# Shaping a minibinder against a sulfatase-modifying factor enzyme-like protein

The target is a protein containing a sulfatase-modifying factor enzyme-like domain, and the sequence here may be only part of it.

Target sequence: MSILPVWLGLLLTLTAWAAPPDLVKIRAGSYRPFYQVVKRQRAVSYTISAFEVSRYPVTNGDYLEFVQARPQWRRSRTTRLFAEKGYLRHWNSDLQFDPSIRNSPVVNVSWFAARAYCRWRGGRLPSLDEWEYLAQASETRAQGLQQAEFRQKVLAWYGRPTPAKLPPVGSGFRNVYGVCDLYGSAWEWVEDFNTLLGTGESRADSALERELYCASGSVAGLDPEDYASYMRFAFRSSLRANYVVPNLGFRLARSK

Its site spans helices and loops, mixing the hydrophobic Leu81, Phe82, Trp111 and Phe112 with arginines such as Arg115, Arg119 and Arg240. The binder is a helical miniprotein of 64 residues.

Starting binder: MKISELKKEFEKLVEFAEKIDDLLIIKKDLDHYLEDVDDPTEEEIKEFEEAQDKKIKEKEEREK

Co-folded model of the target and the binder:
Amino acid sequence: MSILPVWLGLLLTLTAWAAPPDLVKIRAGSYRPFYQVVKRQRAVSYTISAFEVSRYPVTNGDYLEFVQARPQWRRSRTTRLFAEKGYLRHWNSDLQFDPSIRNSPVVNVSWFAARAYCRWRGGRLPSLDEWEYLAQASETRAQGLQQAEFRQKVLAWYGRPTPAKLPPVGSGFRNVYGVCDLYGSAWEWVEDFNTLLGTGESRADSALERELYCASGSVAGLDPEDYASYMRFAFRSSLRANYVVPNLGFRLARSK
Amino acid sequence: MKISELKKEFEKLVEFAEKIDDLLIIKKDLDHYLEDVDDPTEEEIKEFEEAQDKKIKEKEEREK
């Protein structure tokens, strides 16, 4: 009977808790910010500095490593100021969830929790401008929202009810930069989610969806390319930093 | 929760901020934080808001 199997088990557990994120390098570029249209400002290109972003949203498996290392972020130990009562409600306990969601986006996390995760990984949340820049791209083009077919696909993704289990990361949409799940998955926190407009007070996705449809129809001259960005803007404006939502997760970014 | 507990937790929120824009987010939510307090008096609310504005301003000055 060999001692090696016991030692291999110990070595595997020690190395498993240190897995780094899978980051994609994004070159500097320009885009037209949607919010300049809403504020009736002169349309100008905005320059995005080069940055790194995680290929995938943060998963439940990734987040488990974090709450193991940072006990204050466990479901039972996080105060309501940092996350609402619903924090990690889809987990079974502080350290357990259905194994089928291990590789799915973590959701029911607050902006505070998402930022704390990113700091623990040596990064940050993406900015609004960074996320919106990435969201312009389709599977084949950097300016994918100029394609009518892609715009319709994007709007269909936002019109769907959130499934009980989000699909595994990397199983769906992948843009031309190699960034996965910007569409067809969870909504995502950004660093500056609520600095451009006043705070919304509604949390209901159905109420937000009705407002988006009405606002889209009532905003004369809104280009079809801007509809999805407008929906994200309205959703982000409805949030508070400690809110948790069953279809709201995040991903990691870093400055180059 | 008691307002004294909220005061302690709010100080942790302010210290969590890494930049001035984070404080703007926290400040926008001040009224929301009071929703967790059991039966606060008008005087307790006023004292809380004044103390939190002071803590935010102190943090802003340190970050400049």

All structures and outcomes here are computed, and none has been tested experimentally. Each round changes the parent sequence, the best binder so far, and is compared with it.

## The first helix and the charged contacts

Q: Binder Asp29 lies against target Arg240 and forms a salt bridge with it. What is the verdict on aspartate 29 to asparagine?

A: Unfavorable, with weaker predicted binding, and the variant cannot be placed reliably. Asparagine has nearly the same shape but no charge, so the charge probably matters.

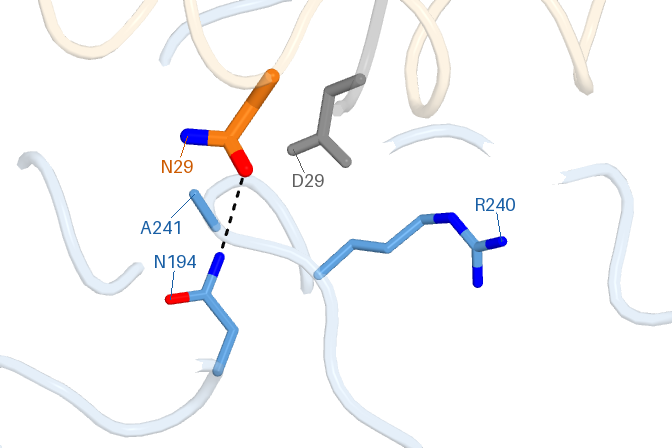
Aspartate 29 to asparagine near target Asn194, Arg240 and Ala241, with the old side chain gray, the new one orange and target residues blue. Dashes in these pictures mark polar contacts in a single prediction; the description keeps to bonds found in a majority of the models.

Q: Binder Lys12, in the first helix, rests on target Phe82. Does lysine 12 to isoleucine gain or lose affinity?

A: It loses predicted affinity, and its position becomes uncertain. A short, branched side chain may be unable to follow the ring as flexible lysine does.

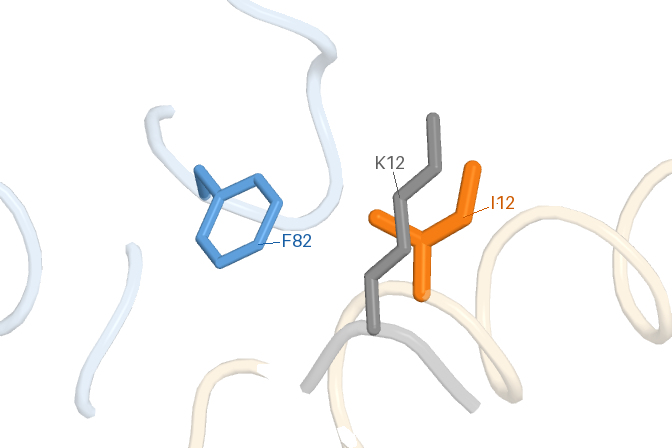
Lysine 12 to isoleucine beside target Phe82.

Q: Binder Leu6, in the same helix, touches target Leu81. Is leucine 6 to alanine favorable?

A: No, it is predicted to be unfavorable, with no dependable pose. A methyl group is probably too short to keep this hydrophobic contact.

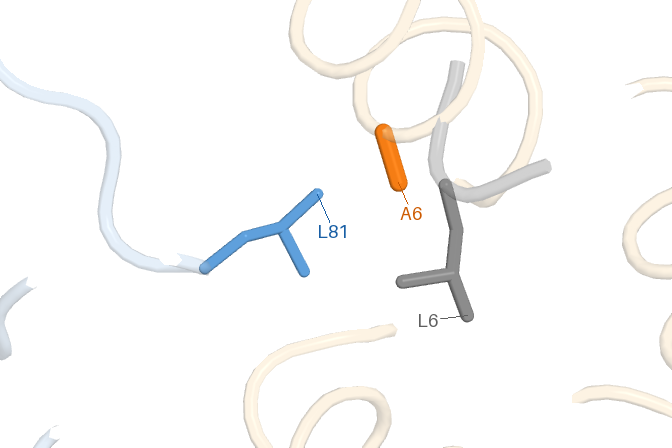
Leucine 6 to alanine beside target Leu81.

Q: Binder Asp22, in the second helix, touches target Trp111 and pairs with Arg115, but sits near the like-charged Glu191. Is aspartate 22 to proline an improvement?

A: No, it is a predicted step backward, and the fit is unresolved. Losing the salt bridge may outweigh any relief from repulsion, and proline can also disturb a helix.

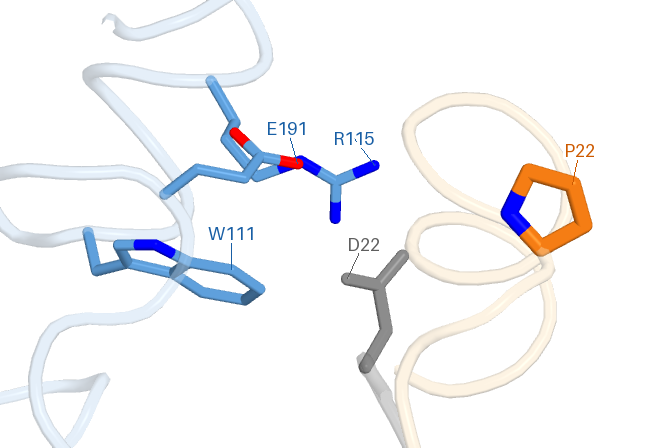
Aspartate 22 to proline, overlaid on the parent pose near target Trp111, Arg115 and Glu191.

Q: Binder His32, in the third helix, leans on target Arg240 and hydrogen bonds to Asn242. How does histidine 32 to glutamate fare?

A: Predicted binding weakens, and no trustworthy arrangement emerges. An acid might seem a natural neighbor for arginine, but the ring's shape and hydrogen bonding may count for more.

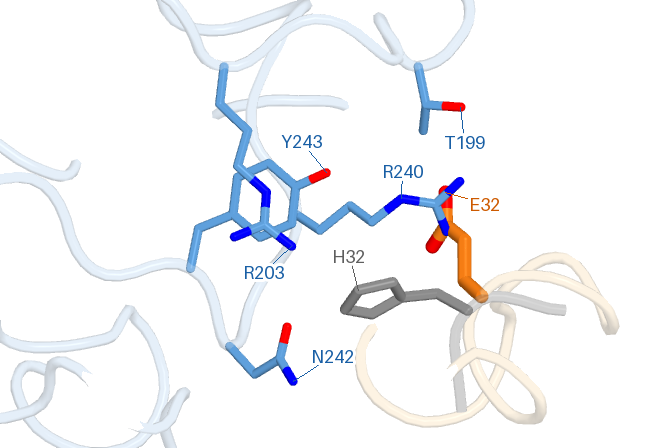
Histidine 32 to glutamate, overlaid on the parent pose near target Arg240, Asn242 and Tyr243.

Q: Back at binder Asp22, beside target Trp111 and Arg115, does aspartate 22 to isoleucine gain or lose affinity?

A: It loses a great deal of predicted affinity and has no clear placement. Since proline also does poorly, the missing charge is a plausible common cause.

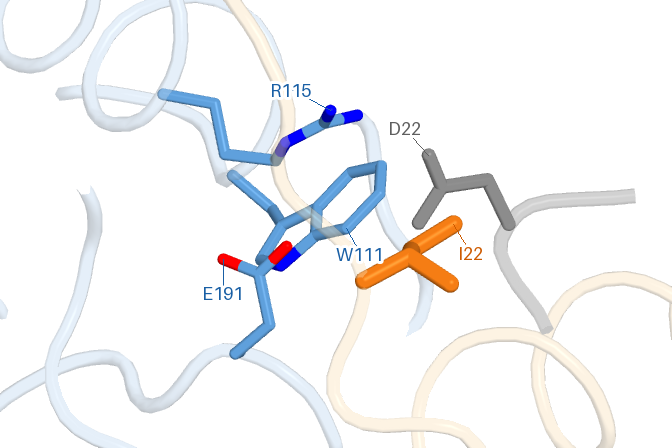
Aspartate 22 to isoleucine, overlaid on the parent pose near target Trp111, Arg115 and Glu191.

Q: Binder Glu18, in a loop, lies against target Arg115 and Arg119 and forms salt bridges with both. Is glutamate 18 to aspartate favorable?

A: It is about neutral in the prediction, so the parent sequence stays. Aspartate keeps Arg119 and lets go of Arg115, suggesting that a shorter acid suffices.

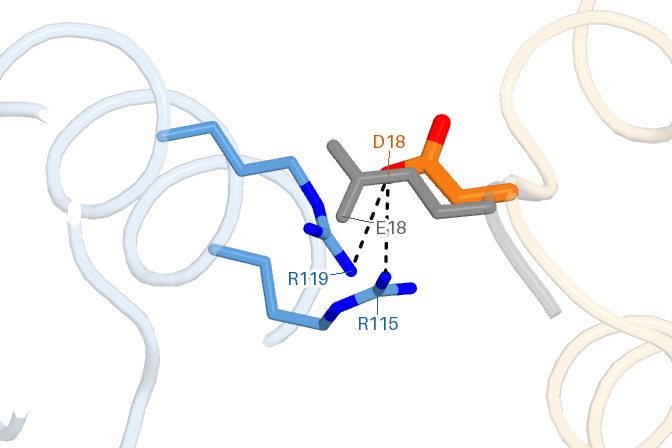
Glutamate 18 to aspartate beside target Arg115 and Arg119.

Q: With binder Glu18 still bridging those target arginines, is glutamate 18 to alanine an improvement?

A: No, predicted binding slips, and the pose is doubtful. Unlike aspartate, alanine offers the arginines no charge, which likely explains the difference.

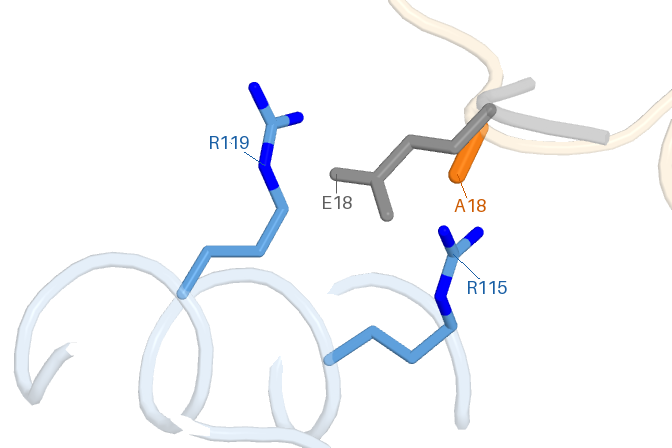
Glutamate 18 to alanine, overlaid on the parent pose near target Arg115 and Arg119.

Q: Binder Leu6 meets target Leu81, and binder Glu18 meets target Arg115 and Arg119. What is the verdict on leucine 6 to valine with glutamate 18 to glutamine?

A: Strongly unfavorable, with much weaker predicted binding and no reliable fit. One change shortens a hydrophobic side chain and the other removes a charge, but their shares cannot be separated.

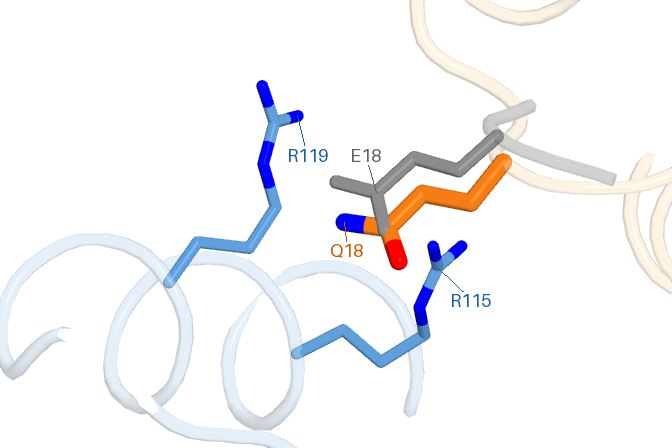
Glutamate 18 to glutamine, overlaid on the parent pose near target Arg115 and Arg119.

Q: Binder Glu18 and Asp22 both pair with target Arg115. Does glutamate 18 to aspartate with aspartate 22 to glutamine gain or lose affinity?

A: The pair loses predicted affinity, and its docking is uncertain. Aspartate 18 is tolerated alone, so suspicion falls on the neutral glutamine, although the changes could interact.

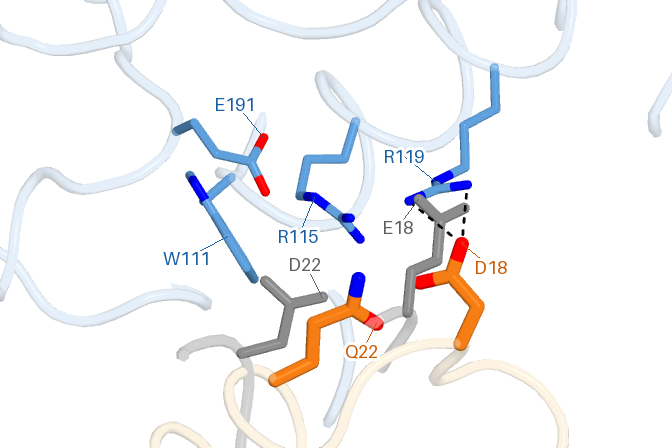
Glutamate 18 to aspartate and aspartate 22 to glutamine near target Trp111, Arg115, Arg119 and Glu191.

## Around the target's Leu81 and Phe82

Q: Binder Phe16, in the first helix, sits against target Phe82, Phe112, Arg115 and Ala116. Is phenylalanine 16 to glutamine favorable?

A: Yes, predicted binding improves, and this becomes the parent sequence. The binder shifts, leaving Gln16 just brushing target Gln72, Arg77 and Thr79. Binder Phe10 and Ile26 now reach target Leu81, and binder Asp22 reaches target Phe82, while binder Glu9 no longer rests against target Thr79. The benefit may come from this reseating, which the bulky ring perhaps prevented.

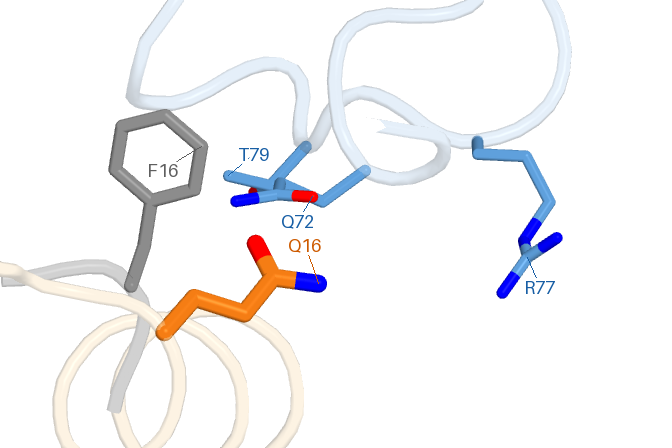
Phenylalanine 16 to glutamine, with the old binder overlaid on the new pose near target Gln72, Arg77 and Thr79.

Q: Binder Tyr33, in the third helix, touches target Leu81 and Asn242 and hydrogen bonds to the Leu81 backbone. Is tyrosine 33 to valine an improvement?

A: No, it is a predicted step backward. Valine retains only the touch on Leu81, probably because it lacks tyrosine's reach and hydroxyl group.

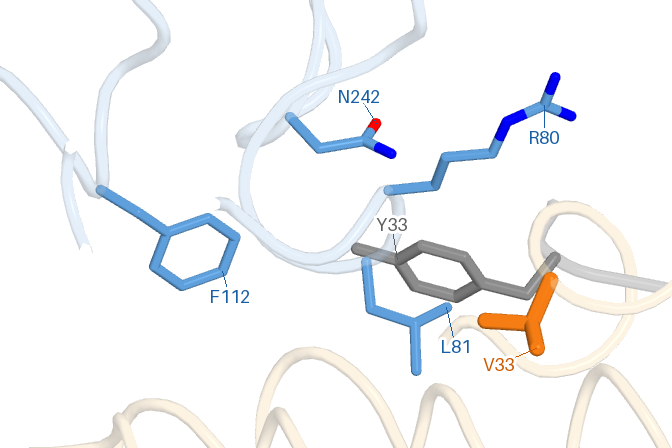
Tyrosine 33 to valine near target Arg80, Leu81, Phe112 and Asn242.

Q: Binder Asp21, in the second helix, and Leu30, in the third, make no lasting target contact. What is the verdict on aspartate 21 to glutamate with leucine 30 to lysine?

A: Favorable, with stronger predicted binding, and both changes carry forward. Glu21 forms a salt bridge with target Arg115, while Lys30 still has no regular partner. Binder Leu6 picks up target Leu81, and binder Tyr33 loses its contacts, so those are evidently dispensable here. The longer acid is an appealing explanation, but neither change is tested alone.

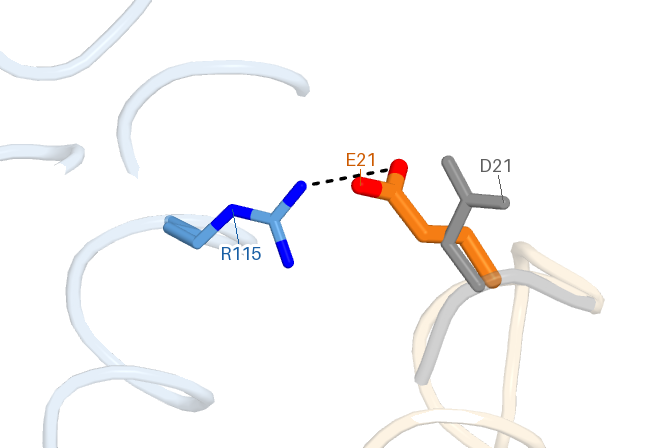
Aspartate 21 to glutamate beside target Arg115.

Q: Binder Leu6 rests on target Leu81. Does leucine 6 to methionine gain or lose affinity?

A: It gains predicted affinity and joins the parent sequence. Methionine keeps the Leu81 contact, while binder Asp29 stops lying against target Arg240. The contacts do not explain the gain, though a long, flexible side chain may fit well where alanine falls short.

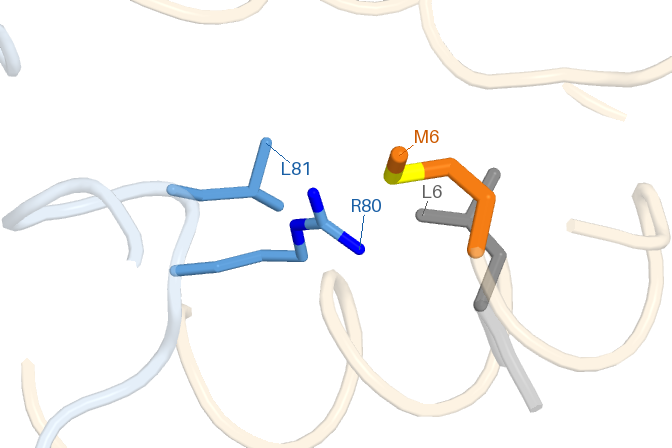
Leucine 6 to methionine near target Arg80 and Leu81.

Q: Binder Leu13, in the first helix, now touches target Thr79, Leu81 and Phe82. Is leucine 13 to alanine favorable?

A: Yes, it is predicted to be favorable, and it is kept. Alanine gives up Thr79 but still meets Leu81 and Phe82. A small, helix-friendly residue may let the surfaces sit together more comfortably.

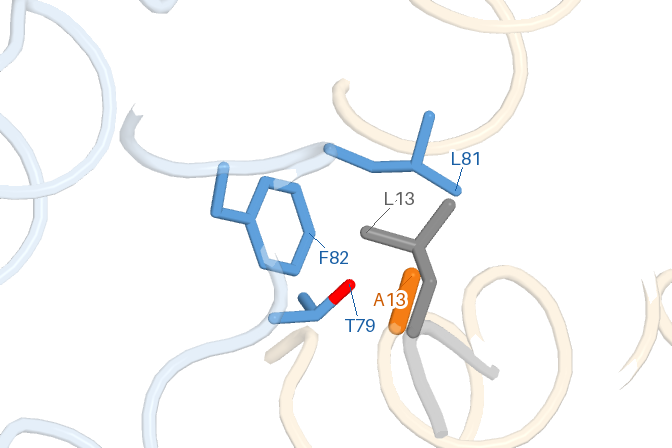
Leucine 13 to alanine near target Thr79, Leu81 and Phe82.

Q: Binder Glu9, in the first helix, hydrogen bonds to target Thr79 and the Arg80 backbone, and lies along Arg80 and Leu81. Is glutamate 9 to proline an improvement?

A: No, predicted binding declines. Proline keeps a backbone hydrogen bond to Thr79 and touches Leu81, but the side-chain bonds vanish. Binder Met6 trades target Leu81 for Arg80, and binder Lys12 gains target Arg77, while binder Met1 and Asp36 lose target Arg80. Lost hydrogen bonds and a strained helix could both contribute.

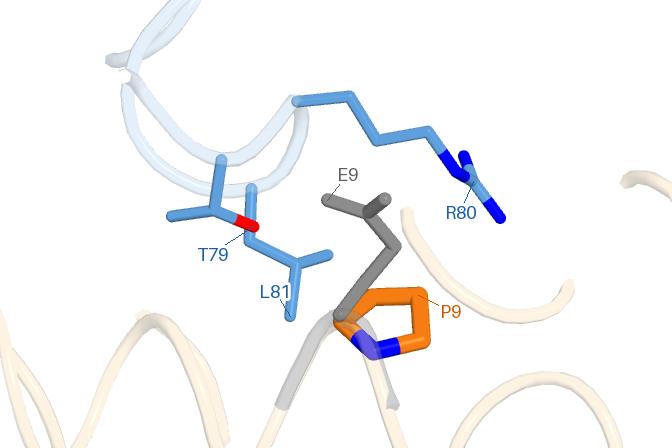
Glutamate 9 to proline near target Thr79, Arg80 and Leu81.

Q: Binder Lys12 now touches target Thr79, while binder Asp22 lies on target Phe82 and Phe112 and pairs with Arg115 and Arg119. How does lysine 12 to histidine with aspartate 22 to phenylalanine fare?

A: Predicted binding is far weaker, with no credible pose. Removing the acid at 22 fits the earlier losses there, but histidine may share the blame.

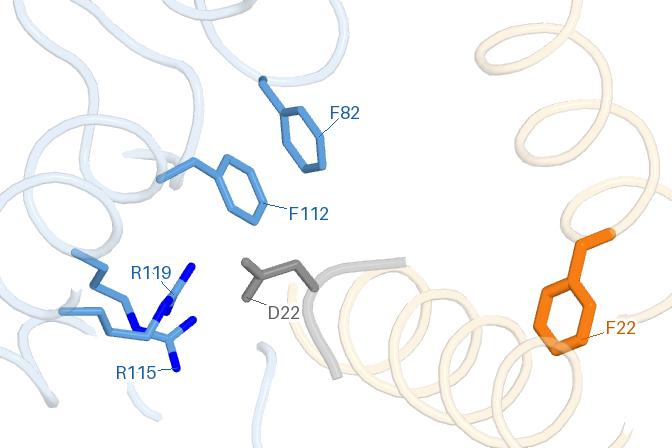
Aspartate 22 to phenylalanine, overlaid on the parent pose near target Phe82, Phe112, Arg115 and Arg119.

Q: Binder Phe10, in the first helix, covers part of target Leu81. Does phenylalanine 10 to valine gain or lose affinity?

A: It loses predicted affinity. Valine still touches Leu81, but binder Met6 loses that contact, and binder His32 loses its hydrogen bond to target Asn242. The large ring may help hold the surrounding interface in place.

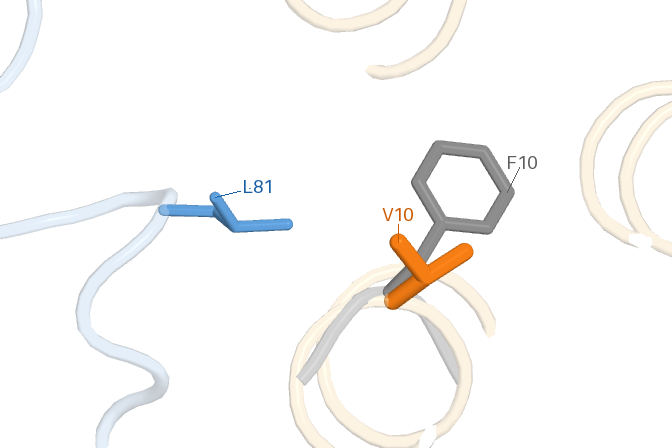
Phenylalanine 10 to valine beside target Leu81.

## The whole interface

The best design carries leucine 6 to methionine, leucine 13 to alanine, phenylalanine 16 to glutamine, aspartate 21 to glutamate and leucine 30 to lysine. It is predicted to bind far better than the start, with a confidently modelled interface.

Final binder: MKISEMKKEFEKAVEQAEKIEDLLIIKKDKDHYLEDVDDPTEEEIKEFEEAQDKKIKEKEEREK

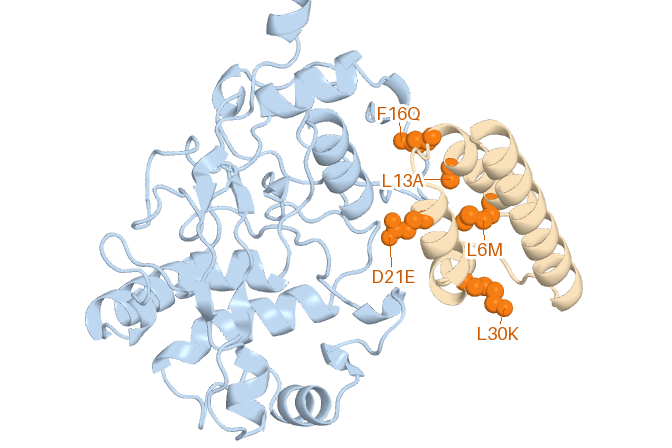
The final complex, with the target pale blue, the binder pale orange and side chains that differ from the start as orange spheres.

What does this target want? The predictions favor a hydrophobic cradle for target Leu81 and Phe82, with flexible methionine at binder position 6, a large ring at 10 and a small residue at 13. Binder Ile25 and Ile26, never varied, extend this surface toward target Trp111 and Phe112. Position 16 does better with glutamine, which in the final model hydrogen bonds to the backbone of target Gln72 and Thr79.

Around this center, the predictions favor acids facing the target's arginines: binder positions 18, 21 and 22 toward Arg115 and Arg119, and 29 toward Arg240. They also favor keeping binder Glu9 and His32 for their hydrogen bonds, and Lys12 over isoleucine. They argue against neutralizing 18, 22 or 29, putting proline at 9 or 22, and shrinking 6 or 10.